A binder for this site has to satisfy two kinds of chemistry at once. The surface, built from strands, loops and a short helical stretch, mixes charged side chains with aromatic rings, prolines and leucines. The charges call for suitably placed partners, while the nonpolar patches call for close cover that shuts out water.

The target is a peptidase A2 domain-containing protein from Candidatus Gottesmanbacteria, or possibly one domain of it: MYTFPYENKRIKEGVIPNPRISLKVHLQSGPVWIRFLVDSGADVTTLPFYPYAELVNFKKNPKEKITIGGIENKGVSGYPFSLNAELKGYKFSLRGYFINSLIEPLLGRLDIWKLFSLTFNNKKLRTEFTPIVG

The starting design is a helical minibinder of 85 residues: SAYAVLDATPAELQRKVNRGIAIVRERIRGDTSEPAQIARRIIAILERIRPDSAENVRKLRANFIDLLEQVALNFGEDLMREILQ

Structure prediction before any mutation:
Amino acid sequence: MYTFPYENKRIKEGVIPNPRISLKVHLQSGPVWIRFLVDSGADVTTLPFYPYAELVNFKKNPKEKITIGGIENKGVSGYPFSLNAELKGYKFSLRGYFINSLIEPLLGRLDIWKLFSLTFNNKKLRTEFTPIVG
Amino acid sequence: SAYAVLDATPAELQRKVNRGIAIVRERIRGDTSEPAQIARRIIAILERIRPDSAENVRKLRANFIDLLEQVALNFGEDLMREILQ
């Protein structure tokens, strides 16, 4: 089981839990750590196009362009990626989209929910990732 | 949060970037760890971006957010807040 303490997020009403995790992502320029908000409402993982697409020398393919709804009212343009990621040494392929928006990285259900059982432990104030064996 | 810089004007952004580079460079002086090397790579990128177009301002903002996230992750939230003052 891998655990990540909740971060704190300030909003108008006070401070709330912010369930972000850090993944090591192997980019063309070398490894980086990316903090993702764990988002059970997101079908797929999204990364802002800047700076991460430039780090892999990503070439936009207009034929692969899609519009991703649920991000900004009109949706945003996105381009598919597949990246090598590690969750505390657990290596896996992470699929998602680079998006034309500067919002924080969102960790979606694709690839993740078949590999891990997720618990938001509000008593211990942490996210828990338990590998699905078998 | 690092995303507070989304509201900065280009001039405010450049001032915070310059301040952030100075603070981080001093903090990682002589540090050979992976976090320090990641921070040095981001600083090198920031120093090459001239904010002479809307696209370059977006690039500057995005890379500065990444620097702030690495600082918060590896060197502490208080240092990130100092940079953002």

Every structure here is computed, and every change in binding is a prediction from the modelled interface, with nothing measured. The binder meets the target mainly through its fourth helix, with further contacts from the first, third and fifth. Each variant is made from the running best, initially the starting design, and is compared with it.

The first variant is E34K/E69L. Binder Glu34, on the third helix, forms a salt bridge with target Lys24 and a hydrogen bond with Trp33. Binder Glu69, on the fourth, pairs with target Arg20 and Arg35. The result is a large predicted loss, and the model no longer settles on a bound arrangement. A plausible reading is electrostatic: lysine brings a positive charge toward Lys24, and leucine leaves the arginines without their partner. Either change could be responsible.

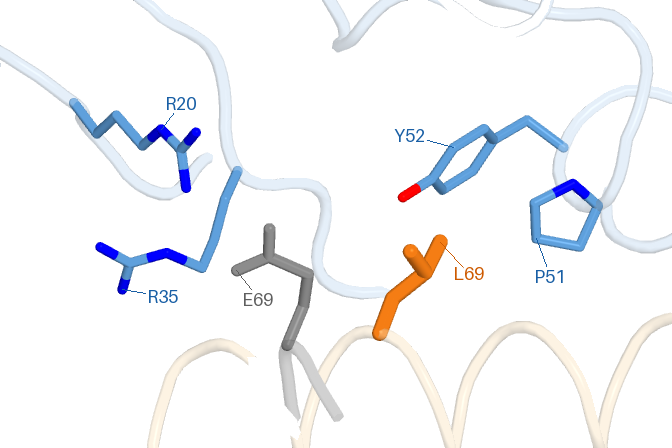
E69L is shown with target Arg20, Arg35, Pro51 and Tyr52, with the old side chain gray, the new one orange and the target's residues blue. These views use one predicted model apiece and draw its polar contacts as dashes; the text goes by what most predictions agree on, which may be fewer bonds.

D66E/Q70M alters two residues a turn apart on the fourth helix. Binder Asp66 lies against target Pro51 and hydrogen-bonds to Tyr52, while Gln70 hydrogen-bonds to the backbone of target Trp33. The modelled interaction gets much weaker, with no dependable placement of the binder. Methionine lacks the amide that lets glutamine engage an exposed strand, and glutamate may push its charge further into largely nonpolar surroundings. The pairing leaves their shares unknown.

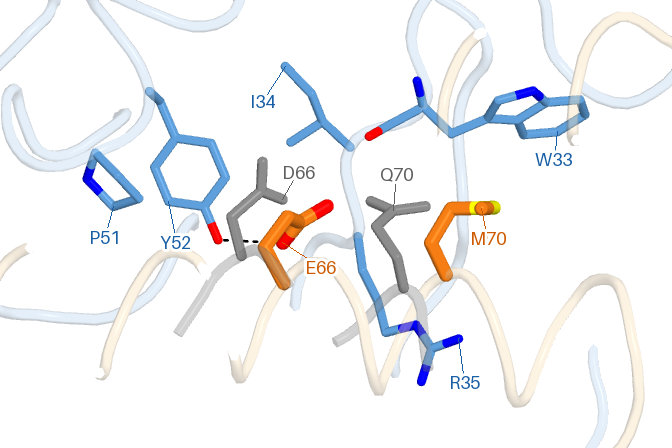
D66E/Q70M is shown with target Trp33, Ile34, Arg35, Pro51 and Tyr52.

In L6M/A62K, the mutations fall on binder Leu6, which reaches target Leu102 from the first helix, and Ala62, which sits against target Tyr50 from the fourth. Together they are predicted to be very harmful, and the binder's position becomes uncertain. Methionine is a fairly conservative substitute for leucine, so the likelier difficulty is a long, charged lysine in a space that held a methyl group, though neither is tested alone.

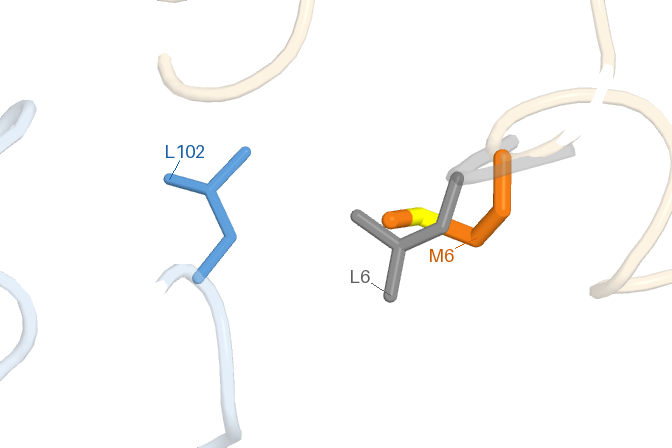
L6M, laid onto the earlier design's pose, is shown with target Leu102.

A72R lengthens a fourth-helix residue of the binder that only grazes target Arg35. A large predicted loss follows, and no reliable complex emerges. Arginine here would add bulk and positive charge beside a target arginine, so repulsion or crowding is a reasonable inference.

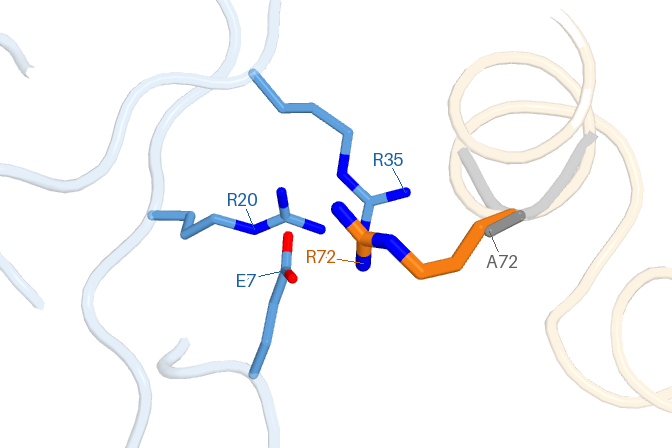
A72R, laid onto the earlier design's pose, is shown with target Glu7, Arg20 and Arg35.

K59R/N63H changes the part of the fourth helix that faces the target's helical stretch. Binder Lys59 rests on target Tyr50 and forms a salt bridge with Glu54, whereas Asn63 has only slight contact with Pro51 and Glu54. The modelled interaction gets much stronger, and this variant becomes the running best, carrying both mutations forward.

Arg59 keeps the salt bridge and lies against both Tyr50 and Glu54. His63 fits against Pro51 and Leu55 and hydrogen-bonds to Glu54. Both new side chains end in flat groups that can cover surface while donating hydrogen bonds, which probably suits a patch where a carboxylate sits among nonpolar neighbours. This variant alone cannot divide the credit.

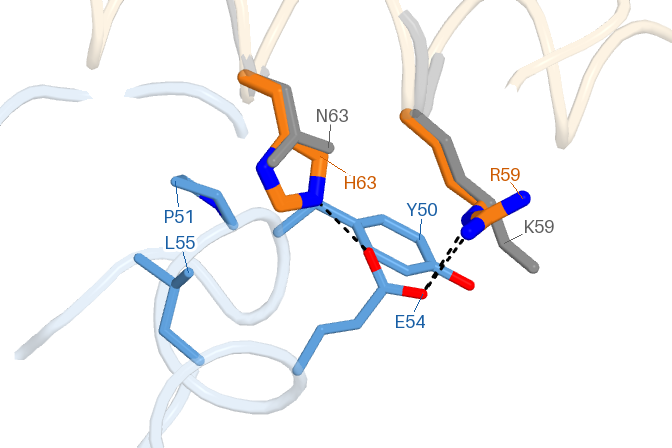
K59R/N63H is shown with target Tyr50, Pro51, Glu54 and Leu55.

Y3A/H63L replaces two rings. In the running best, binder Tyr3 on the first helix touches target Ile103 and Glu104, and His63 makes the contacts just described. The pair is predicted to be strongly harmful and yields no trustworthy binding geometry. Alanine is probably too short to reach the target loop, and leucine, although compatible with Pro51 and Leu55, cannot hydrogen-bond to Glu54. One or both deficits may matter.

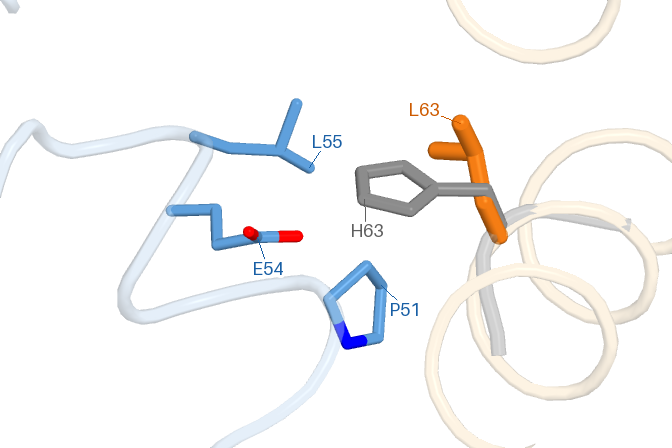
H63L, laid onto the earlier design's pose, is shown with target Pro51, Glu54 and Leu55.

Next comes I45T/L73E. Binder Ile45, on the third helix, just brushes target Leu55, and Leu73, on the fourth, now lies against target Arg35. The prediction is a large loss, with the docking left unresolved. Glutamate might seem a natural partner for arginine, but binder Glu69 and Glu77 already serve that region, and another acid could crowd them while removing nonpolar cover. Threonine, less favorable in a helix, might also unsettle the binder itself.

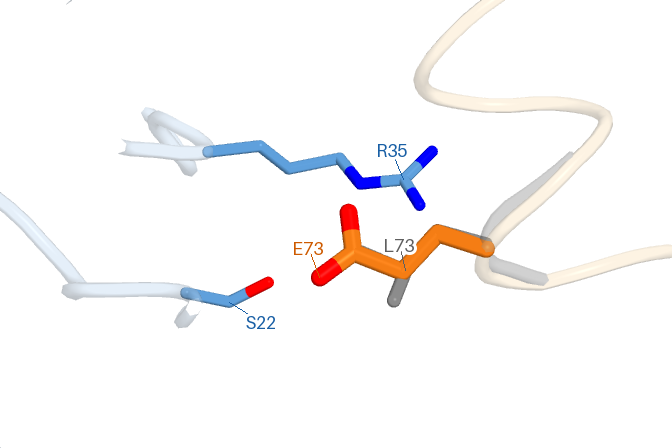
L73E, laid onto the earlier design's pose, is shown with target Ser22 and Arg35.

R41E/E55L involves two hydrogen-bonding residues of the binder. Arg41, on the third helix, bonds to the backbone of target Pro31, and Glu55, on the fourth, bonds to and rests against target Tyr50. The modelled interaction gets weaker, and the binder adopts a different pose. There Glu41 hydrogen-bonds to Ser22 and touches Trp33 and Arg35, while Leu55 meets target Leu102. Neither replacement can reproduce the original hydrogen bond, which may explain the shift, and the new contacts apparently do not compensate.

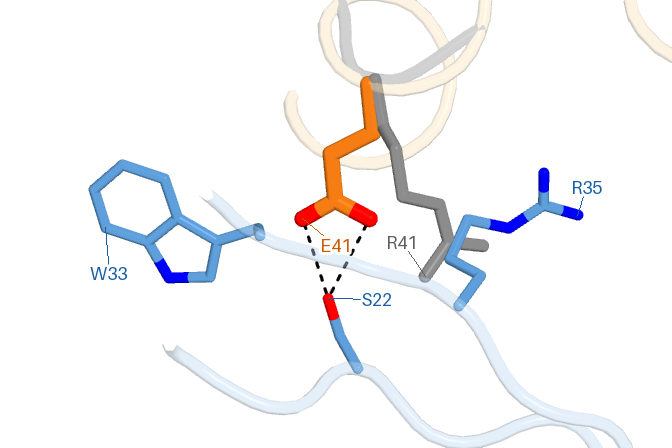
R41E is shown with target Ser22, Trp33 and Arg35, with the old binder laid onto the new pose.

E34L/R41K acts on the third helix alone. In the running best, binder Glu34 lies against target Pro31, and Arg41 bonds to that proline's backbone. This brings a large predicted loss, again with an altered pose. Leu34 settles among target Leu27, Ser29, Val32 and Leu55, and Lys41 touches Tyr50 and Leu55 while forming a salt bridge with Glu54. These pairings look sensible individually, but belong to a less favored complex. Both variants that replace Arg41 move the binder, suggesting that it helps set the orientation, although each carries a second mutation.

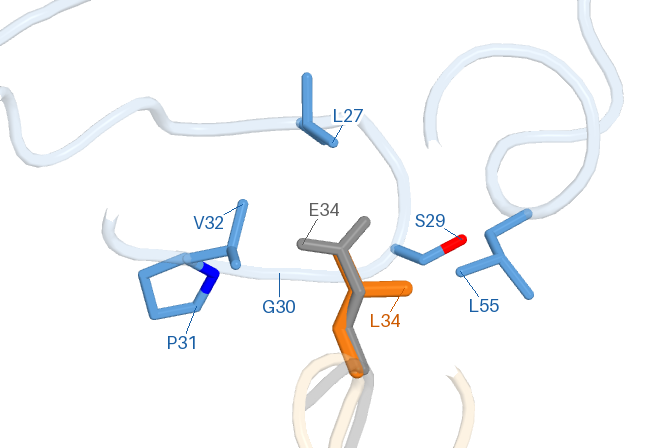
E34L is shown with target Leu27, Ser29, Pro31, Val32 and Leu55, with the old binder laid onto the new pose.

E55D/E69R shortens the binder glutamate that hydrogen-bonds to target Tyr50 and reverses the charge of the one paired with target Arg20 and Arg35. The modelled interaction weakens sharply, and no bound orientation is convincing. Aspartate may fall short of the tyrosine, but the more evident hazard is an arginine facing the target's arginines. As with E69L, the loss accompanies removal of this acid without being traceable to it alone.

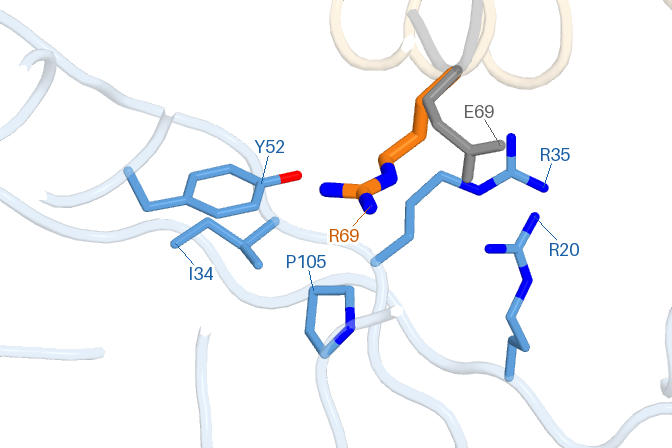
E69R, laid onto the earlier design's pose, is shown with target Arg20, Arg35, Tyr52 and Pro105.

A72R is then tried in the background containing Arg59 and His63, where binder Ala72 still makes only glancing contact with target Arg35. It is predicted to be very harmful here too. This time the complex can be inspected: Arg72 forms a salt bridge with target Glu7 but sits close to the like charge of Arg35. Elsewhere, binder Tyr3 loses Ile103 and Glu104, and Leu6 loses Leu102. Accommodating the arginine seems to cost the first helix its hold, outweighing the new salt bridge.

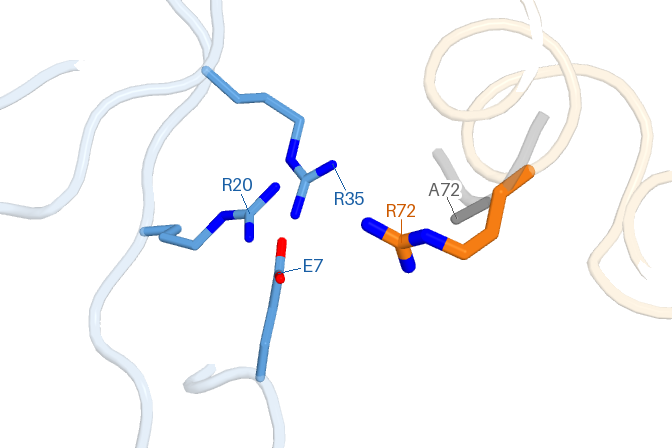
A72R is shown with target Glu7, Arg20 and Arg35.

V57S puts a small polar side chain on the binder's fourth helix, where Val57 has no consistent contact with the target. The mutation is predicted to be harmless, with essentially no change, and it is not carried forward. Ser57 also stays clear of the target, presumably the reason its chemistry matters so little.

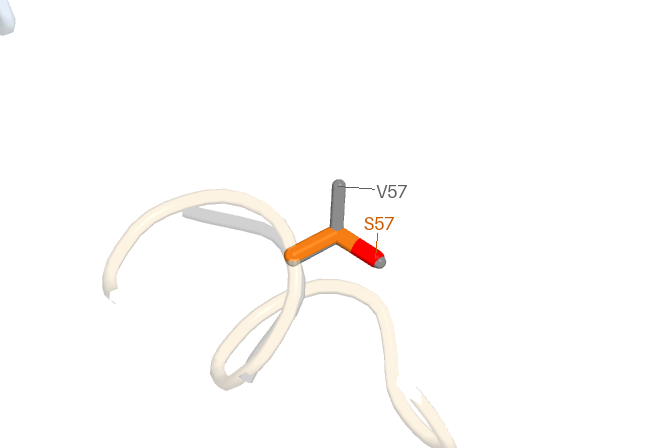
V57S is shown with no target residue close enough to be drawn.

Y3N/E34K revisits binder Tyr3, beside target Ile103 and Glu104, and binder Glu34, beside target Pro31. The outcome is a large predicted loss, and the model cannot place the binder with confidence. Asparagine gives up the broad aromatic surface, and lysine would again bring positive charge near target Lys24. Both explanations agree with earlier variants, but neither position has been changed by itself.

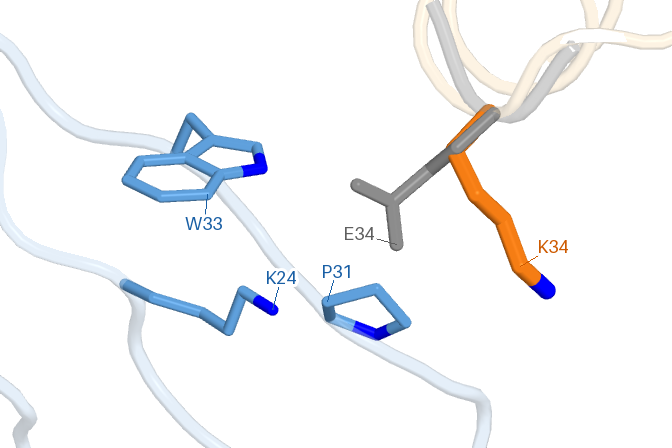
E34K, laid onto the earlier design's pose, is shown with target Lys24, Pro31 and Trp33.

R59F puts an aromatic ring in place of binder Arg59, which lies along target Tyr50 and pairs with Glu54. The modelled interaction becomes far weaker and loses any well-defined geometry. Phenylalanine could in principle stack with tyrosine, but it offers nothing to a carboxylate. This single mutation suggests that the position needs a positive charge, a flexible side chain, or both.

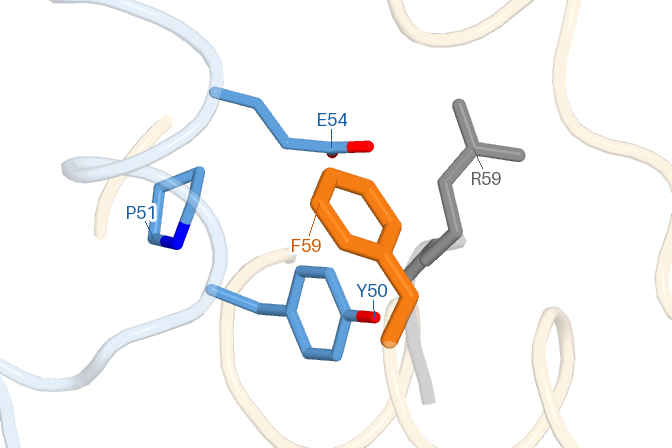
R59F, laid onto the earlier design's pose, is shown with target Tyr50, Pro51 and Glu54.

R59K returns the same binder residue, the partner of target Tyr50 and Glu54, to lysine while keeping His63. The result is a predicted loss, milder than with phenylalanine. Lys59 retains the salt bridge and touches the same target residues, so its own contacts do not explain the difference. However, neighbouring binder Arg58 loses a hydrogen bond to target Asn100, hinting that arginine holds this stretch of helix in a better position. The comparison shows that Arg59 itself contributes to the running best.

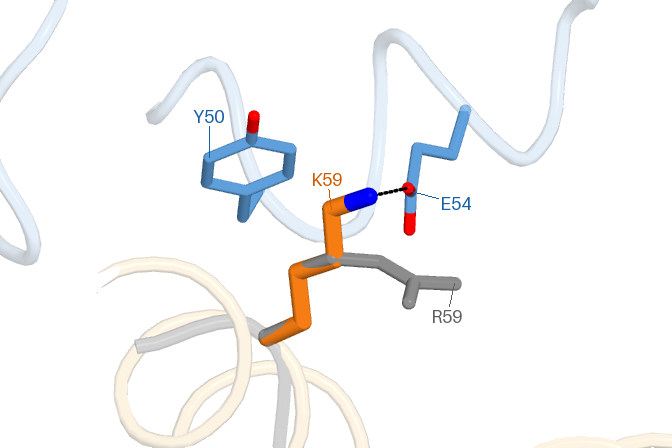
R59K is shown with target Tyr50 and Glu54.

D66L exchanges an acid for a nonpolar side chain of similar size. In the running best, binder Asp66 touches target Pro51 but no longer shows its original hydrogen bond to Tyr52. The mutation is predicted to be helpful, and the variant becomes the running best.

Leu66 nestles against target Val32, Pro51 and Tyr52. Binder Ile38 gains contact with Pro31 and Val32, and Gln70 with Trp33, although Tyr3 loses Ile103. The likely reason for the gain is that leucine fills a hydrophobic hollow where a carboxylate would have to shed water for little return. That also fits the earlier loss with D66E/Q70M, which retained the charge.

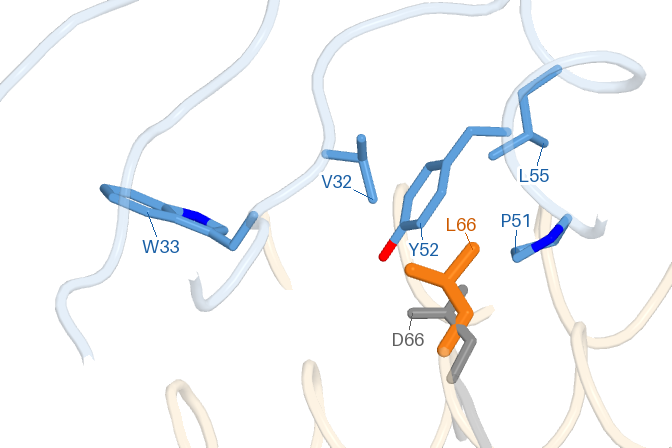
D66L is shown with target Val32, Trp33, Pro51, Tyr52 and Leu55.

The best design overall carries K59R/N63H/D66L, a large predicted gain over the start with a confidently modelled interface: SAYAVLDATPAELQRKVNRGIAIVRERIRGDTSEPAQIARRIIAILERIRPDSAENVRRLRAHFILLLEQVALNFGEDLMREILQ

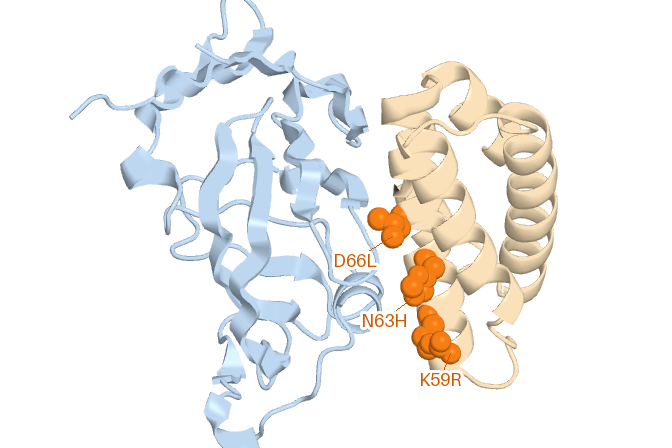
The whole final complex is shown with the target pale blue, the binder pale orange and the side chains that differ from the start as orange spheres.

For this target, the predictions favor a fourth helix whose chemistry follows the surface beneath it. At binder position 59 they prefer arginine to lysine, and strongly to phenylalanine, beside target Tyr50 and Glu54. At 66 they prefer leucine to aspartate among Val32, Pro51 and Tyr52. Between these, histidine at 63 combines nonpolar contact with a hydrogen bond to Glu54, although its evidence comes from paired mutations.

Paired mutations also support, less decisively, keeping binder Glu69 opposite target Arg20 and Arg35, a small residue at 62, Glu55 beside Tyr50, and hydrophobic Leu73. The same holds for Gln70 and Arg41 as hydrogen-bond partners of the target backbone, Glu34 near Lys24, and Tyr3 and Leu6 against the loop from Leu102 to Glu104. Position 57, away from the target, tolerates serine. The predictions argue against positive charge near the target's arginines, most clearly at binder position 72, and against trading the established pose for an attractive local contact.